Biochemist: The target is a bacterial ribosome hibernation promoting factor, which helps keep idle ribosomes dormant. The site is a mostly helical surface, and the binder is a nanobody.

Target sequence: MNIQITSRKFKAKDSLKDYIYAEVGALDRLNDGINDIEVILSFENLKDSTKIAEIILPIPGKVLTAKENSDDFKKSVSAAVTKIEKQLSKIKTKVVDGKRSDRVERAAVSEEPPVVSPEEEEEEE

Starting nanobody: QVQLVESGGGLVQAEGSLRLSCLVSGDLFSSGSLGWYRQAPGKQREFVARIGPLGNTDYADSVRGRFTISKDNSKKTLYLQMGSLQPEDTAVYYCRLNGRKKYWGQGTQVTVSS

This is the structural model for those sequences.
């Protein structure tokens, strides 16, 4: 999973970036088709309550988006994550291919190898 | 380097309780998203519960209301309190830390007898 963080007209603190990696990165528990996520941070007016977080999440067949604002970037990120989670949950409950197959259950659980933690090369990036 | 060490697994009778612990070495405990996954024999590893850096929690539907995730930042320890245990909860339970990278523990066995 690759998370790209864009801060418009400011430099995000490392603590905010770490929060985004922790919370946005946890979305993979809901869908194994997530490869790339873009998080866009912006604001309106200096030092007011309009700190904006937008999440753009492409998955097979669609692009999920959520945009939230508040007086704090972490709070806006969390609200945007919650909206994305709700959208992912709706996809999870649908019949995936209509072939009366229940493969969806296995795909939604995990694709990581169970025995060896895959900390190797594919995850280094 | 981050290392995760699970403990507290064992054999318990149905309707029983168990508390798992995960000790996290390194600096990423407070900044990471922490969670529990489990893998039953012959099945894929599945999500159980998570707790974020600010304390927000999420649970798999199969454990909601029976399991409680928590953490102690001063001890760098993640907990899973498991109640009303059933034979289908039998699995190896893994601790996970999600930060810029994903880290896994070695797992601890939980066996629920009927």
């Amino acid at each position: 999973m690759n998370i790209q963080i864009t801060s418009r007209k400011f430099k995000a603190k490392d603590s905010l970036k770490d929060y985004i990696y922790a919370e946005v990165g946890a979305l993979d528990r809901l869908n194994d088709g997530i490869n790339d996520i873009e998080v866009i941070l912006s604001f309106e007016n200096l030092k007011d309550s309009t700190k904006i977080a937008e999440i753009i999440l492409p998955i097979p067949g669609k692009v999920l988006t959520a945009k939230e604002n508040s007086d704090d970037f972490k709070k806006s990120v969390s609200a945007a994550v919650t909206k994305i989670e709700k959208q992912l949950s709706k996809i999870k409950t649908k019949v995936v291919d209509g072939k009366r197959s229940d493969r969806v259950e296995r795909a939604a659980v995990s694709e990581e190898p169970p025995v060896v933690s895959p900390e190797e090369e594919e995850e280094e990036e | 380097q981050v290392q995760l060490v699970e403990s507290g697994g064992g054999l318990v009778q149905a309707e029983g309780s168990l508390r798992l612990s995960c000790l996290v070495s390194g600096d990423l405990f407070s900044s990471g998203s922490l969670g529990w996954y489990r893998q039953a024999p012959g099945k894929q590893r599945e999500f159980v519960a998570r707790i974020g850096p600010l304390g927000n929690t999420d649970y798999a539907d199969s454990v909601r209301g029976r399991f409680t995730i928590s953490k102690d930042n001063s001890k760098k320890t993640l907990y899973l309190q498991m109640g009303s245990l059933q034979p289908e909860d039998t699995a190896v339970y893994y601790c996970r830390l999600n930060g810029r990278k994903k880290y896994w523990g070695q797992g601890t066995q939980v066996t629920v007898s009927s």

What does the interface look like?

Structural biologist: Every structure and effect on binding here is computed rather than measured. Numbering runs sequentially along each chain, not by an antibody scheme. The binder's Pro53, in CDR2, rests against the target's Tyr19, Ala22 and Glu23. Its Arg50 forms a salt bridge with Glu23, and its Asp58 with Arg29. From CDR3, Arg100 pairs with the target's Asp18, while Arg96 and Lys102 pair with Asp28.

Biochemist: What does S31R, in CDR1, do?

Structural biologist: It is predicted to be neutral, so the starting design remains the current lead. Ser31 only grazes the target's Asp18 and Ala22, whereas arginine lies against Asp18 and forms a salt bridge as the pose shifts. The binder's Arg100 already pairs with that carboxylate, so another partner may add little.

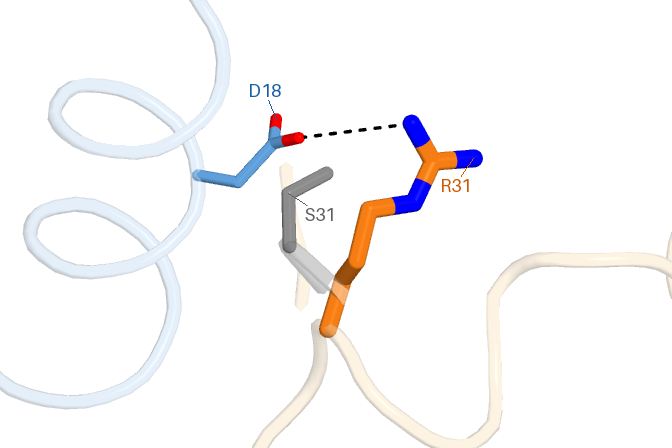
S31R beside the target's Asp18, with the old side chain gray, the new one orange and target residues blue. The close-ups each come from a single predicted structure, whose polar contacts are dashed; the discussion ignores those that don't recur across predictions.

Biochemist: And P53D, N56E and G99W together?

Structural biologist: That design ranks far worse and cannot be placed reliably on the target. It removes Pro53's snug fit, adds acids near the target's Glu23, and puts a large ring where Gly99 skims the target's Tyr21. Any of these could be responsible.

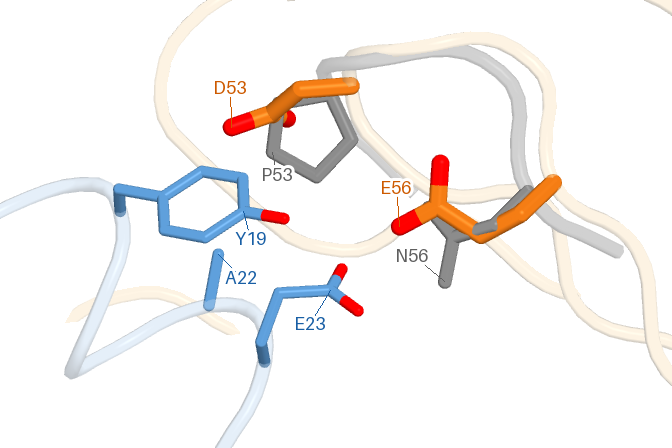
P53D and N56E laid onto the earlier pose, with the target's Tyr19, Ala22 and Glu23.

Biochemist: What about N56I alone, in CDR2?

Structural biologist: Predicted affinity is essentially unchanged. Asn56 only brushes the target's Glu23, and isoleucine finds no lasting partner in the shifted pose. Little appears to be lost or gained.

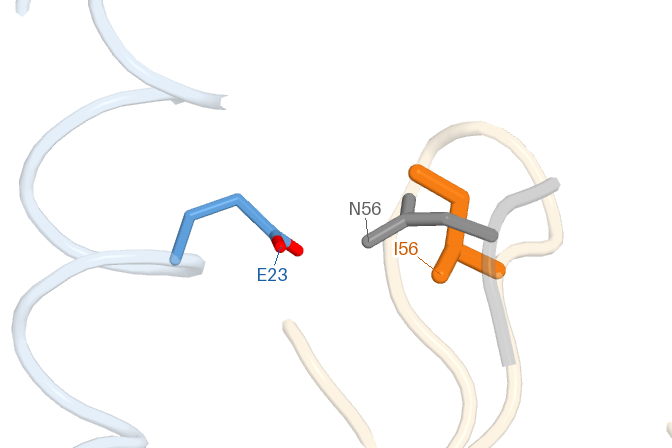
N56I near the target's Glu23.

Biochemist: How does S33I, in CDR1, fare?

Structural biologist: It is predicted to destabilize the complex greatly, and no dependable pose emerges. Ser33 sits against the target's Ala22. I infer that the binder comes too close to the helix here to fit a branched side chain.

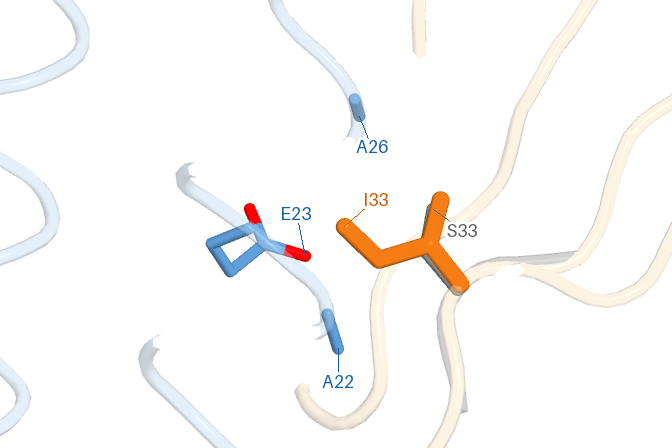
S33I laid onto the earlier pose, with the target's Ala22, Glu23 and Ala26.

Biochemist: And its neighbour, G32V?

Structural biologist: The predicted effect is positive, and this becomes the current lead. Glycine and valine both make only glancing contact with the target's Ala22, so the contacts don't explain the gain. The pose shifts, and valine may favor a useful loop shape by restricting the backbone.

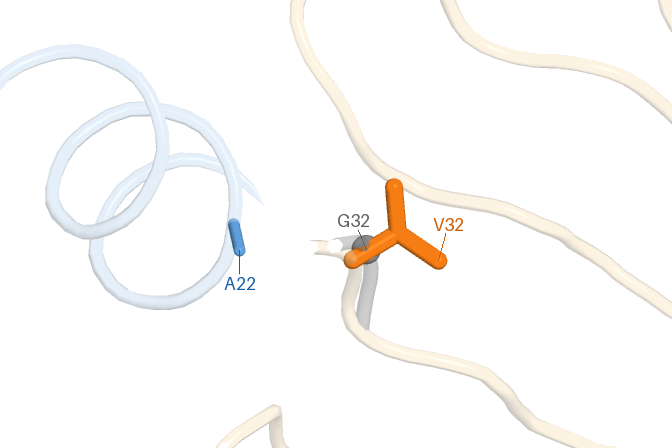
G32V near the target's Ala22, with the old binder laid onto the new pose.

Biochemist: With Val32 in place, what does G99Y do in CDR3?

Structural biologist: It is predicted to be strongly deleterious. Gly99 lies just within reach of the target's Tyr21, and with tyrosine there the placement becomes uncertain. The loop may lack room for a ring, or need a backbone conformation that glycine adopts easily.

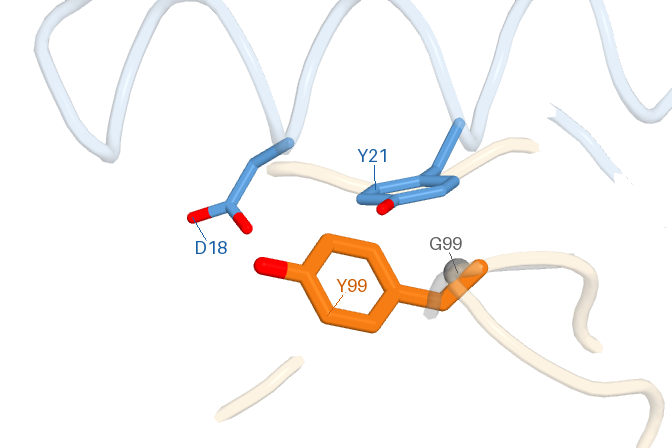
G99Y laid onto the earlier pose, with the target's Asp18 and Tyr21.

Biochemist: What about S33R, G52D and K102E?

Structural biologist: The design ranks much worse, with no trustworthy pose. Arginine could crowd the target's Ala22, and aspartate brings negative charge near its Glu23. Glutamate replaces a lysine that pairs with the target's Asp28 and hydrogen-bonds to the Gly25 backbone. These possible costs cannot be separated.

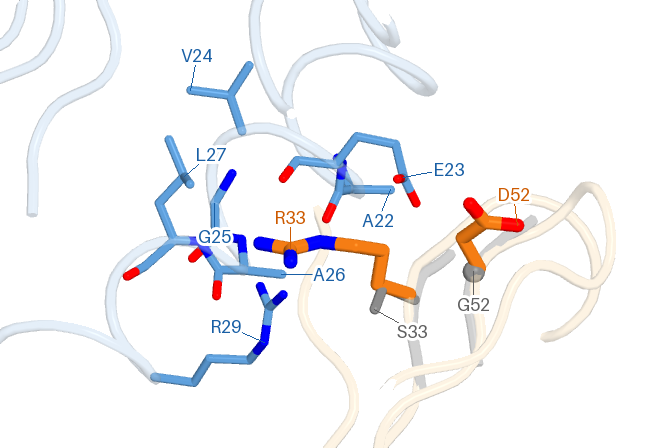
S33R and G52D laid onto the earlier pose, with target residues including Ala22, Glu23 and Ala26.

Biochemist: And G99Q?

Structural biologist: Predicted affinity decreases sharply. Like glycine, glutamine hardly reaches the target's Tyr21. Elsewhere, the binder's Arg100 loses a salt bridge it makes to Asp14 in the current lead, and its Asp58 no longer rests against Arg29. A side chain at 99 seems to disturb the wider fit.

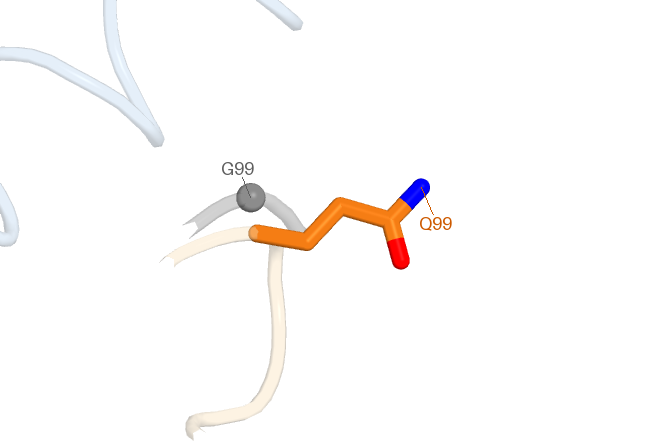
G99Q, with no target residue close enough to be drawn.

Biochemist: How does N56L compare?

Structural biologist: Its predicted effect is strongly negative. In the current lead, Asn56 hydrogen-bonds to the target's Glu23. Leucine cannot, and finds no steady contact; the pose shifts, and the binder's Asp58 loses its packing with Arg29. Isoleucine may be tolerated in the starting design because that hydrogen bond is not there to lose.

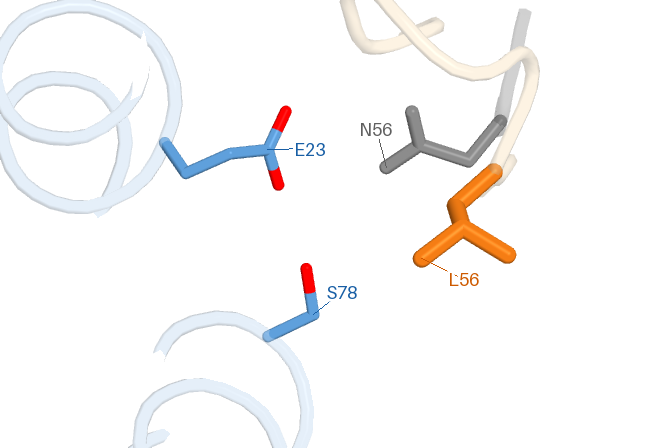
N56L with the target's Glu23 and Ser78.

Biochemist: What happens with D58W, in CDR2?

Structural biologist: It ranks far worse, and the binder has no convincing placement. Asp58 lies along the target's Arg29 and forms a salt bridge with it, although it also sits near the like-charged Glu85. Tryptophan gives up that pairing and is probably too bulky.

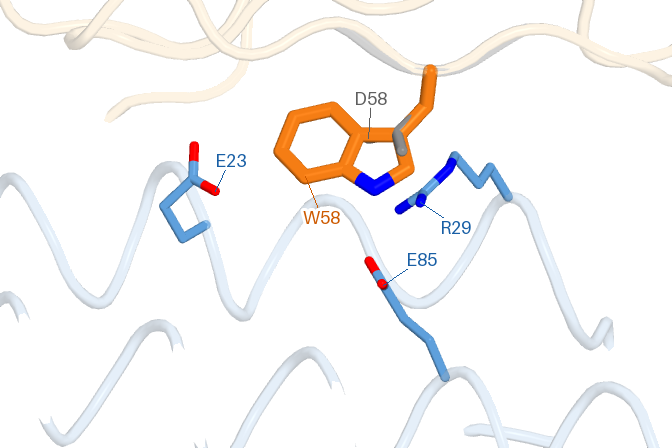
D58W laid onto the earlier pose, with the target's Glu23, Arg29 and Glu85.

Biochemist: And S31I, T57I and D58N together?

Structural biologist: They are predicted to stabilize the complex, and all join the current lead. Ile31 settles against the target's Asp18, which serine only grazes. Position 57 has no steady contact before or after. Asn58 still lies against the target's Arg29, trading the salt bridge for a hydrogen bond and removing the negative charge near Glu85. The pose shifts and the binder's Asn56 loses its hydrogen bond to Glu23. Better packing and less repulsion are both plausible, but no edit can be credited alone.

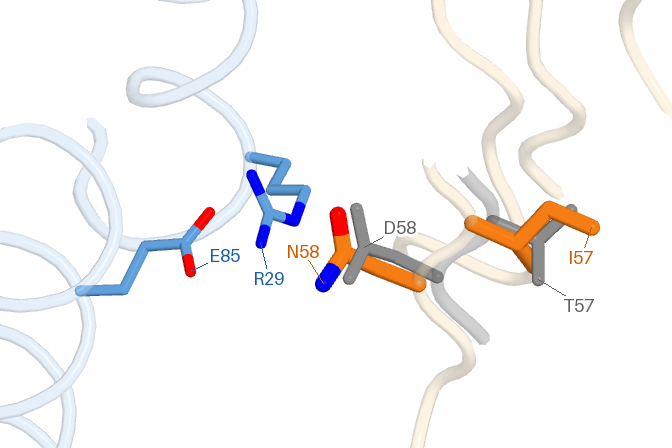
D58N and T57I with the target's Arg29 and Glu85.

Biochemist: What about G52P, N98S and R100Q?

Structural biologist: The combination is predicted to be highly deleterious and yields no reliable pose. Gly52 and Asn98 touch the target only lightly, but Arg100 bridges its Asp14 and Asp18 and leans on Tyr21. Losing that charge is one suspect, and proline distorting CDR2 is another.

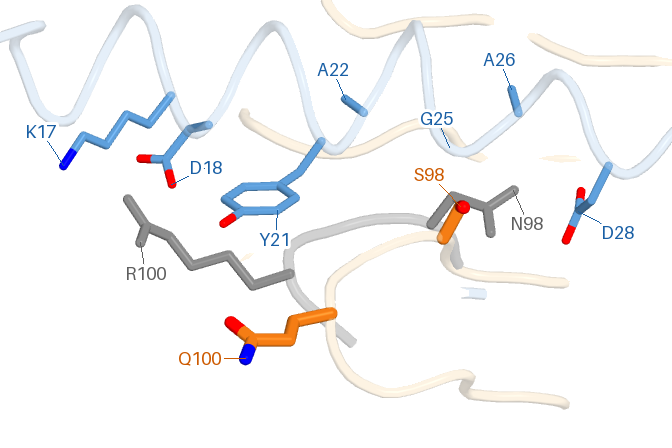
R100Q and N98S laid onto the earlier pose, with target residues including Asp18, Tyr21 and Asp28.

Biochemist: What does G99Q do in the current lead?

Structural biologist: It again ranks much worse. The pose shifts, and glutamine adds only a faint contact with the target's Asp18 to the one with Tyr21. Since every replacement here fares badly, glycine's small size or flexibility probably matters.

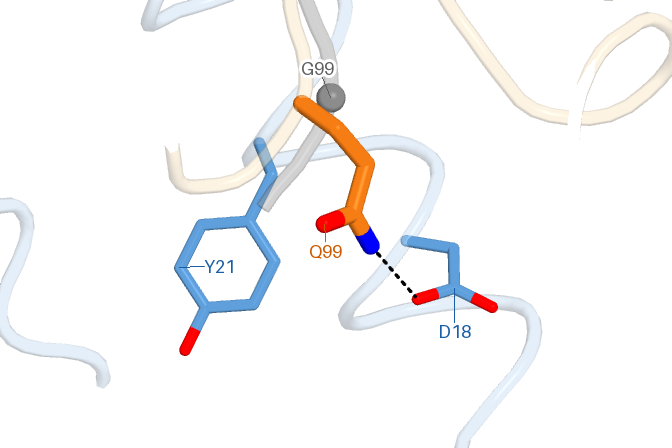
G99Q with the target's Asp18 and Tyr21.

Biochemist: And I31Q, N58D and R96P?

Structural biologist: Predicted affinity decreases greatly, and the binder adopts a different pose. Gln31 leaves the target's Asp18 and skims Tyr19, Glu23 and Lys74. Asp58 regains a salt bridge to Arg29, but Pro96 has no lasting contact where arginine pairs with Asp28. Proline could also strain the base of CDR3, though the causes are entangled.

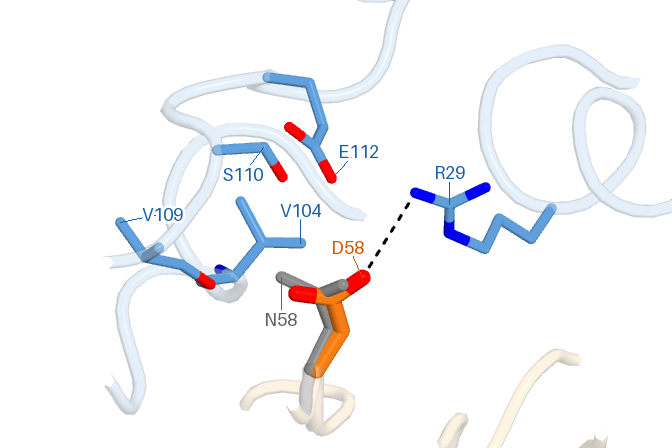
N58D with target residues including Arg29 and Glu112, the old binder laid onto the new pose.

Biochemist: How about K102Q, in CDR3?

Structural biologist: It is predicted to be neutral, and the current lead stands. Lys102 touches the target's Met1, hydrogen-bonds to the Gly25 backbone and pairs with Asp28. Glutamine keeps none of this as the pose shifts. Perhaps the binder's Arg96 is partner enough for Asp28.

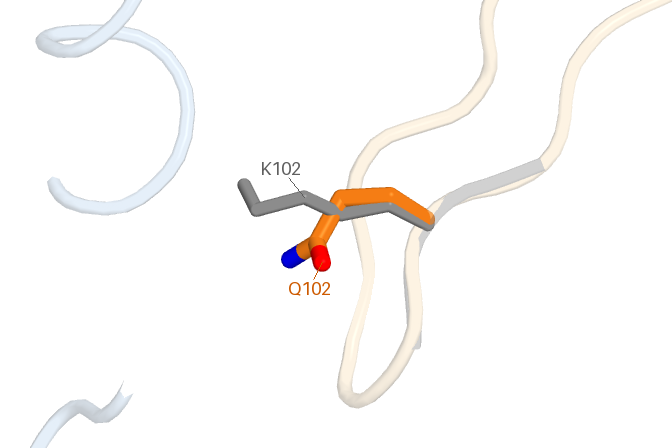
K102Q, with the old binder laid onto the new pose and no target residue close enough to be drawn.

Biochemist: What does N56R do?

Structural biologist: It is predicted to be beneficial and becomes the current lead. Asn56 by now only brushes the target's Glu23, whereas arginine, in a shifted pose, forms salt bridges with both Glu23 and Glu85. Its length and charge appear to suit these acids on separate stretches of helix, which neither isoleucine nor leucine can pair with.

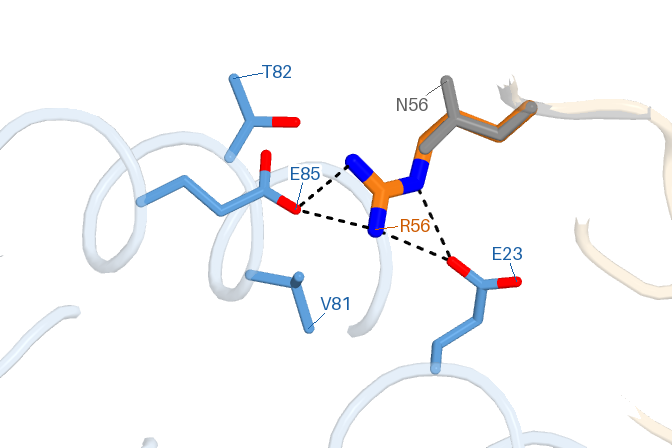
N56R with the target's Glu23, Val81, Thr82 and Glu85, the old binder laid onto the new pose.

Biochemist: And L54Y, K102R and Y103N?

Structural biologist: The predicted effect is strongly negative, and the pose is undetermined. Leu54 nestles against the target's Tyr19 and Lys74, where a ring may not fit. Arginine keeps the charge Lys102 offers Asp28, and Tyr103 only grazes the target's Glu121, though it could support the binder's fold. No single cause is isolated.

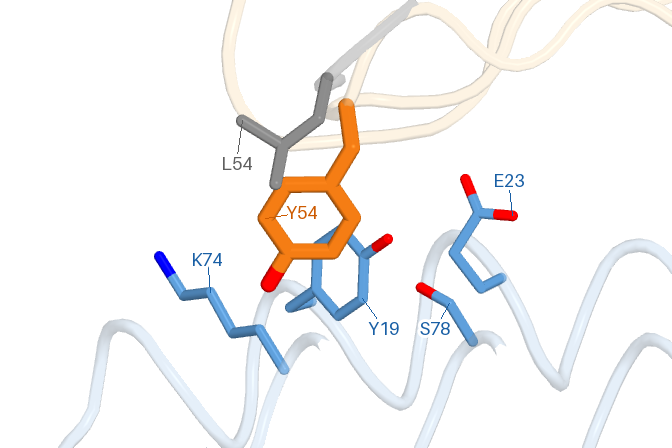
L54Y laid onto the earlier pose, with the target's Tyr19, Glu23, Lys74 and Ser78.

Biochemist: What about N98Y, in CDR3?

Structural biologist: It ranks about the same and is not kept. Asparagine touches the helix lightly, while tyrosine covers the target's Gly25 and Ala26 and hydrogen-bonds to Asp28. In the shifted pose, the binder's Ser33 gains a hydrogen bond to the Ala22 backbone and its Lys102 meets Gly25. However, its Arg50 leaves Ala26 and its Arg96 loses Asp28, so gains and losses seem to cancel.

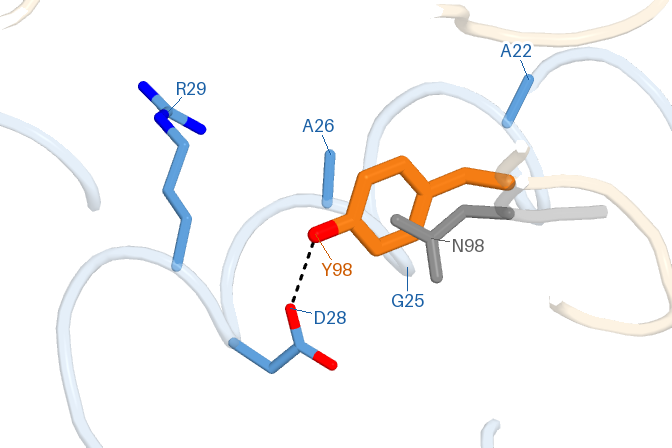
N98Y with the target's Ala22, Gly25, Ala26, Asp28 and Arg29.

Biochemist: And I31L?

Structural biologist: Predicted affinity holds level, and Ile31 stays. The pose shifts, and leucine only skims the target's Asp18 and Ala22. Isoleucine's closer fit against Asp18 therefore seems to count for little alone.

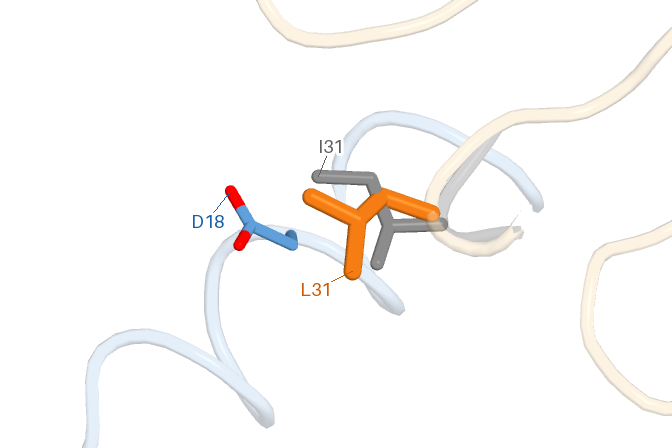
I31L beside the target's Asp18.

Biochemist: Which design is best overall?

Structural biologist: The one carrying S31I, G32V, N56R, T57I and D58N. It ranks far better than the start, and its interface is predicted with confidence.

Final nanobody: QVQLVESGGGLVQAEGSLRLSCLVSGDLFSIVSLGWYRQAPGKQREFVARIGPLGRINYADSVRGRFTISKDNSKKTLYLQMGSLQPEDTAVYYCRLNGRKKYWGQGTQVTVSS

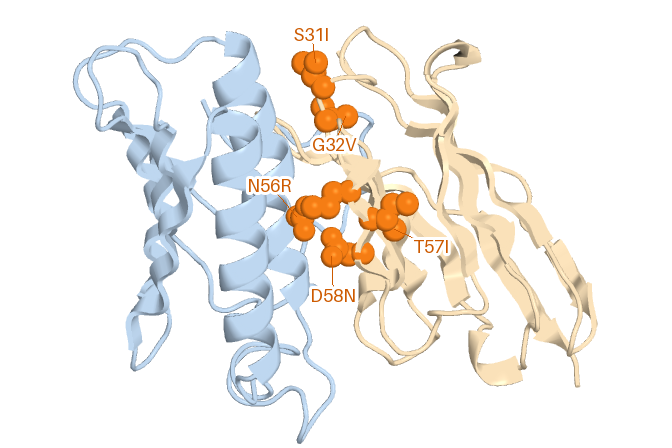
The final complex, with the target pale blue, the binder pale orange and side chains that differ from the start as orange spheres.

Biochemist: So what does this target want from a binder?

Structural biologist: The predictions favor positive side chains facing its acids: the binder's Arg56 between Glu23 and Glu85, Arg50 at Glu23, Arg100 at Asp14 and Asp18, and Arg96 at Asp28. Of these, only Arg56 is supported by an isolated edit. More charge need not help, since arginine at 31 adds nothing evident and Lys102 can give way to glutamine.

They also favor a close fit around the target's Tyr19 and Ala22, supplied by the binder's Pro53, Leu54 and small Ser33, with valine at 32 possibly shaping CDR1. The target's Arg29 is met by the framework's Phe47 and a compact polar residue at 58, asparagine in the best design. The framework's Arg45 and Trp104 also rest against the target's Pro113.

The predictions argue against replacing Gly99, adding bulk at 33 or 58, or putting leucine at 56. Designs that add acids near Glu23 or strip the charge from 96 or 100 also rank poorly, although each carries other edits too.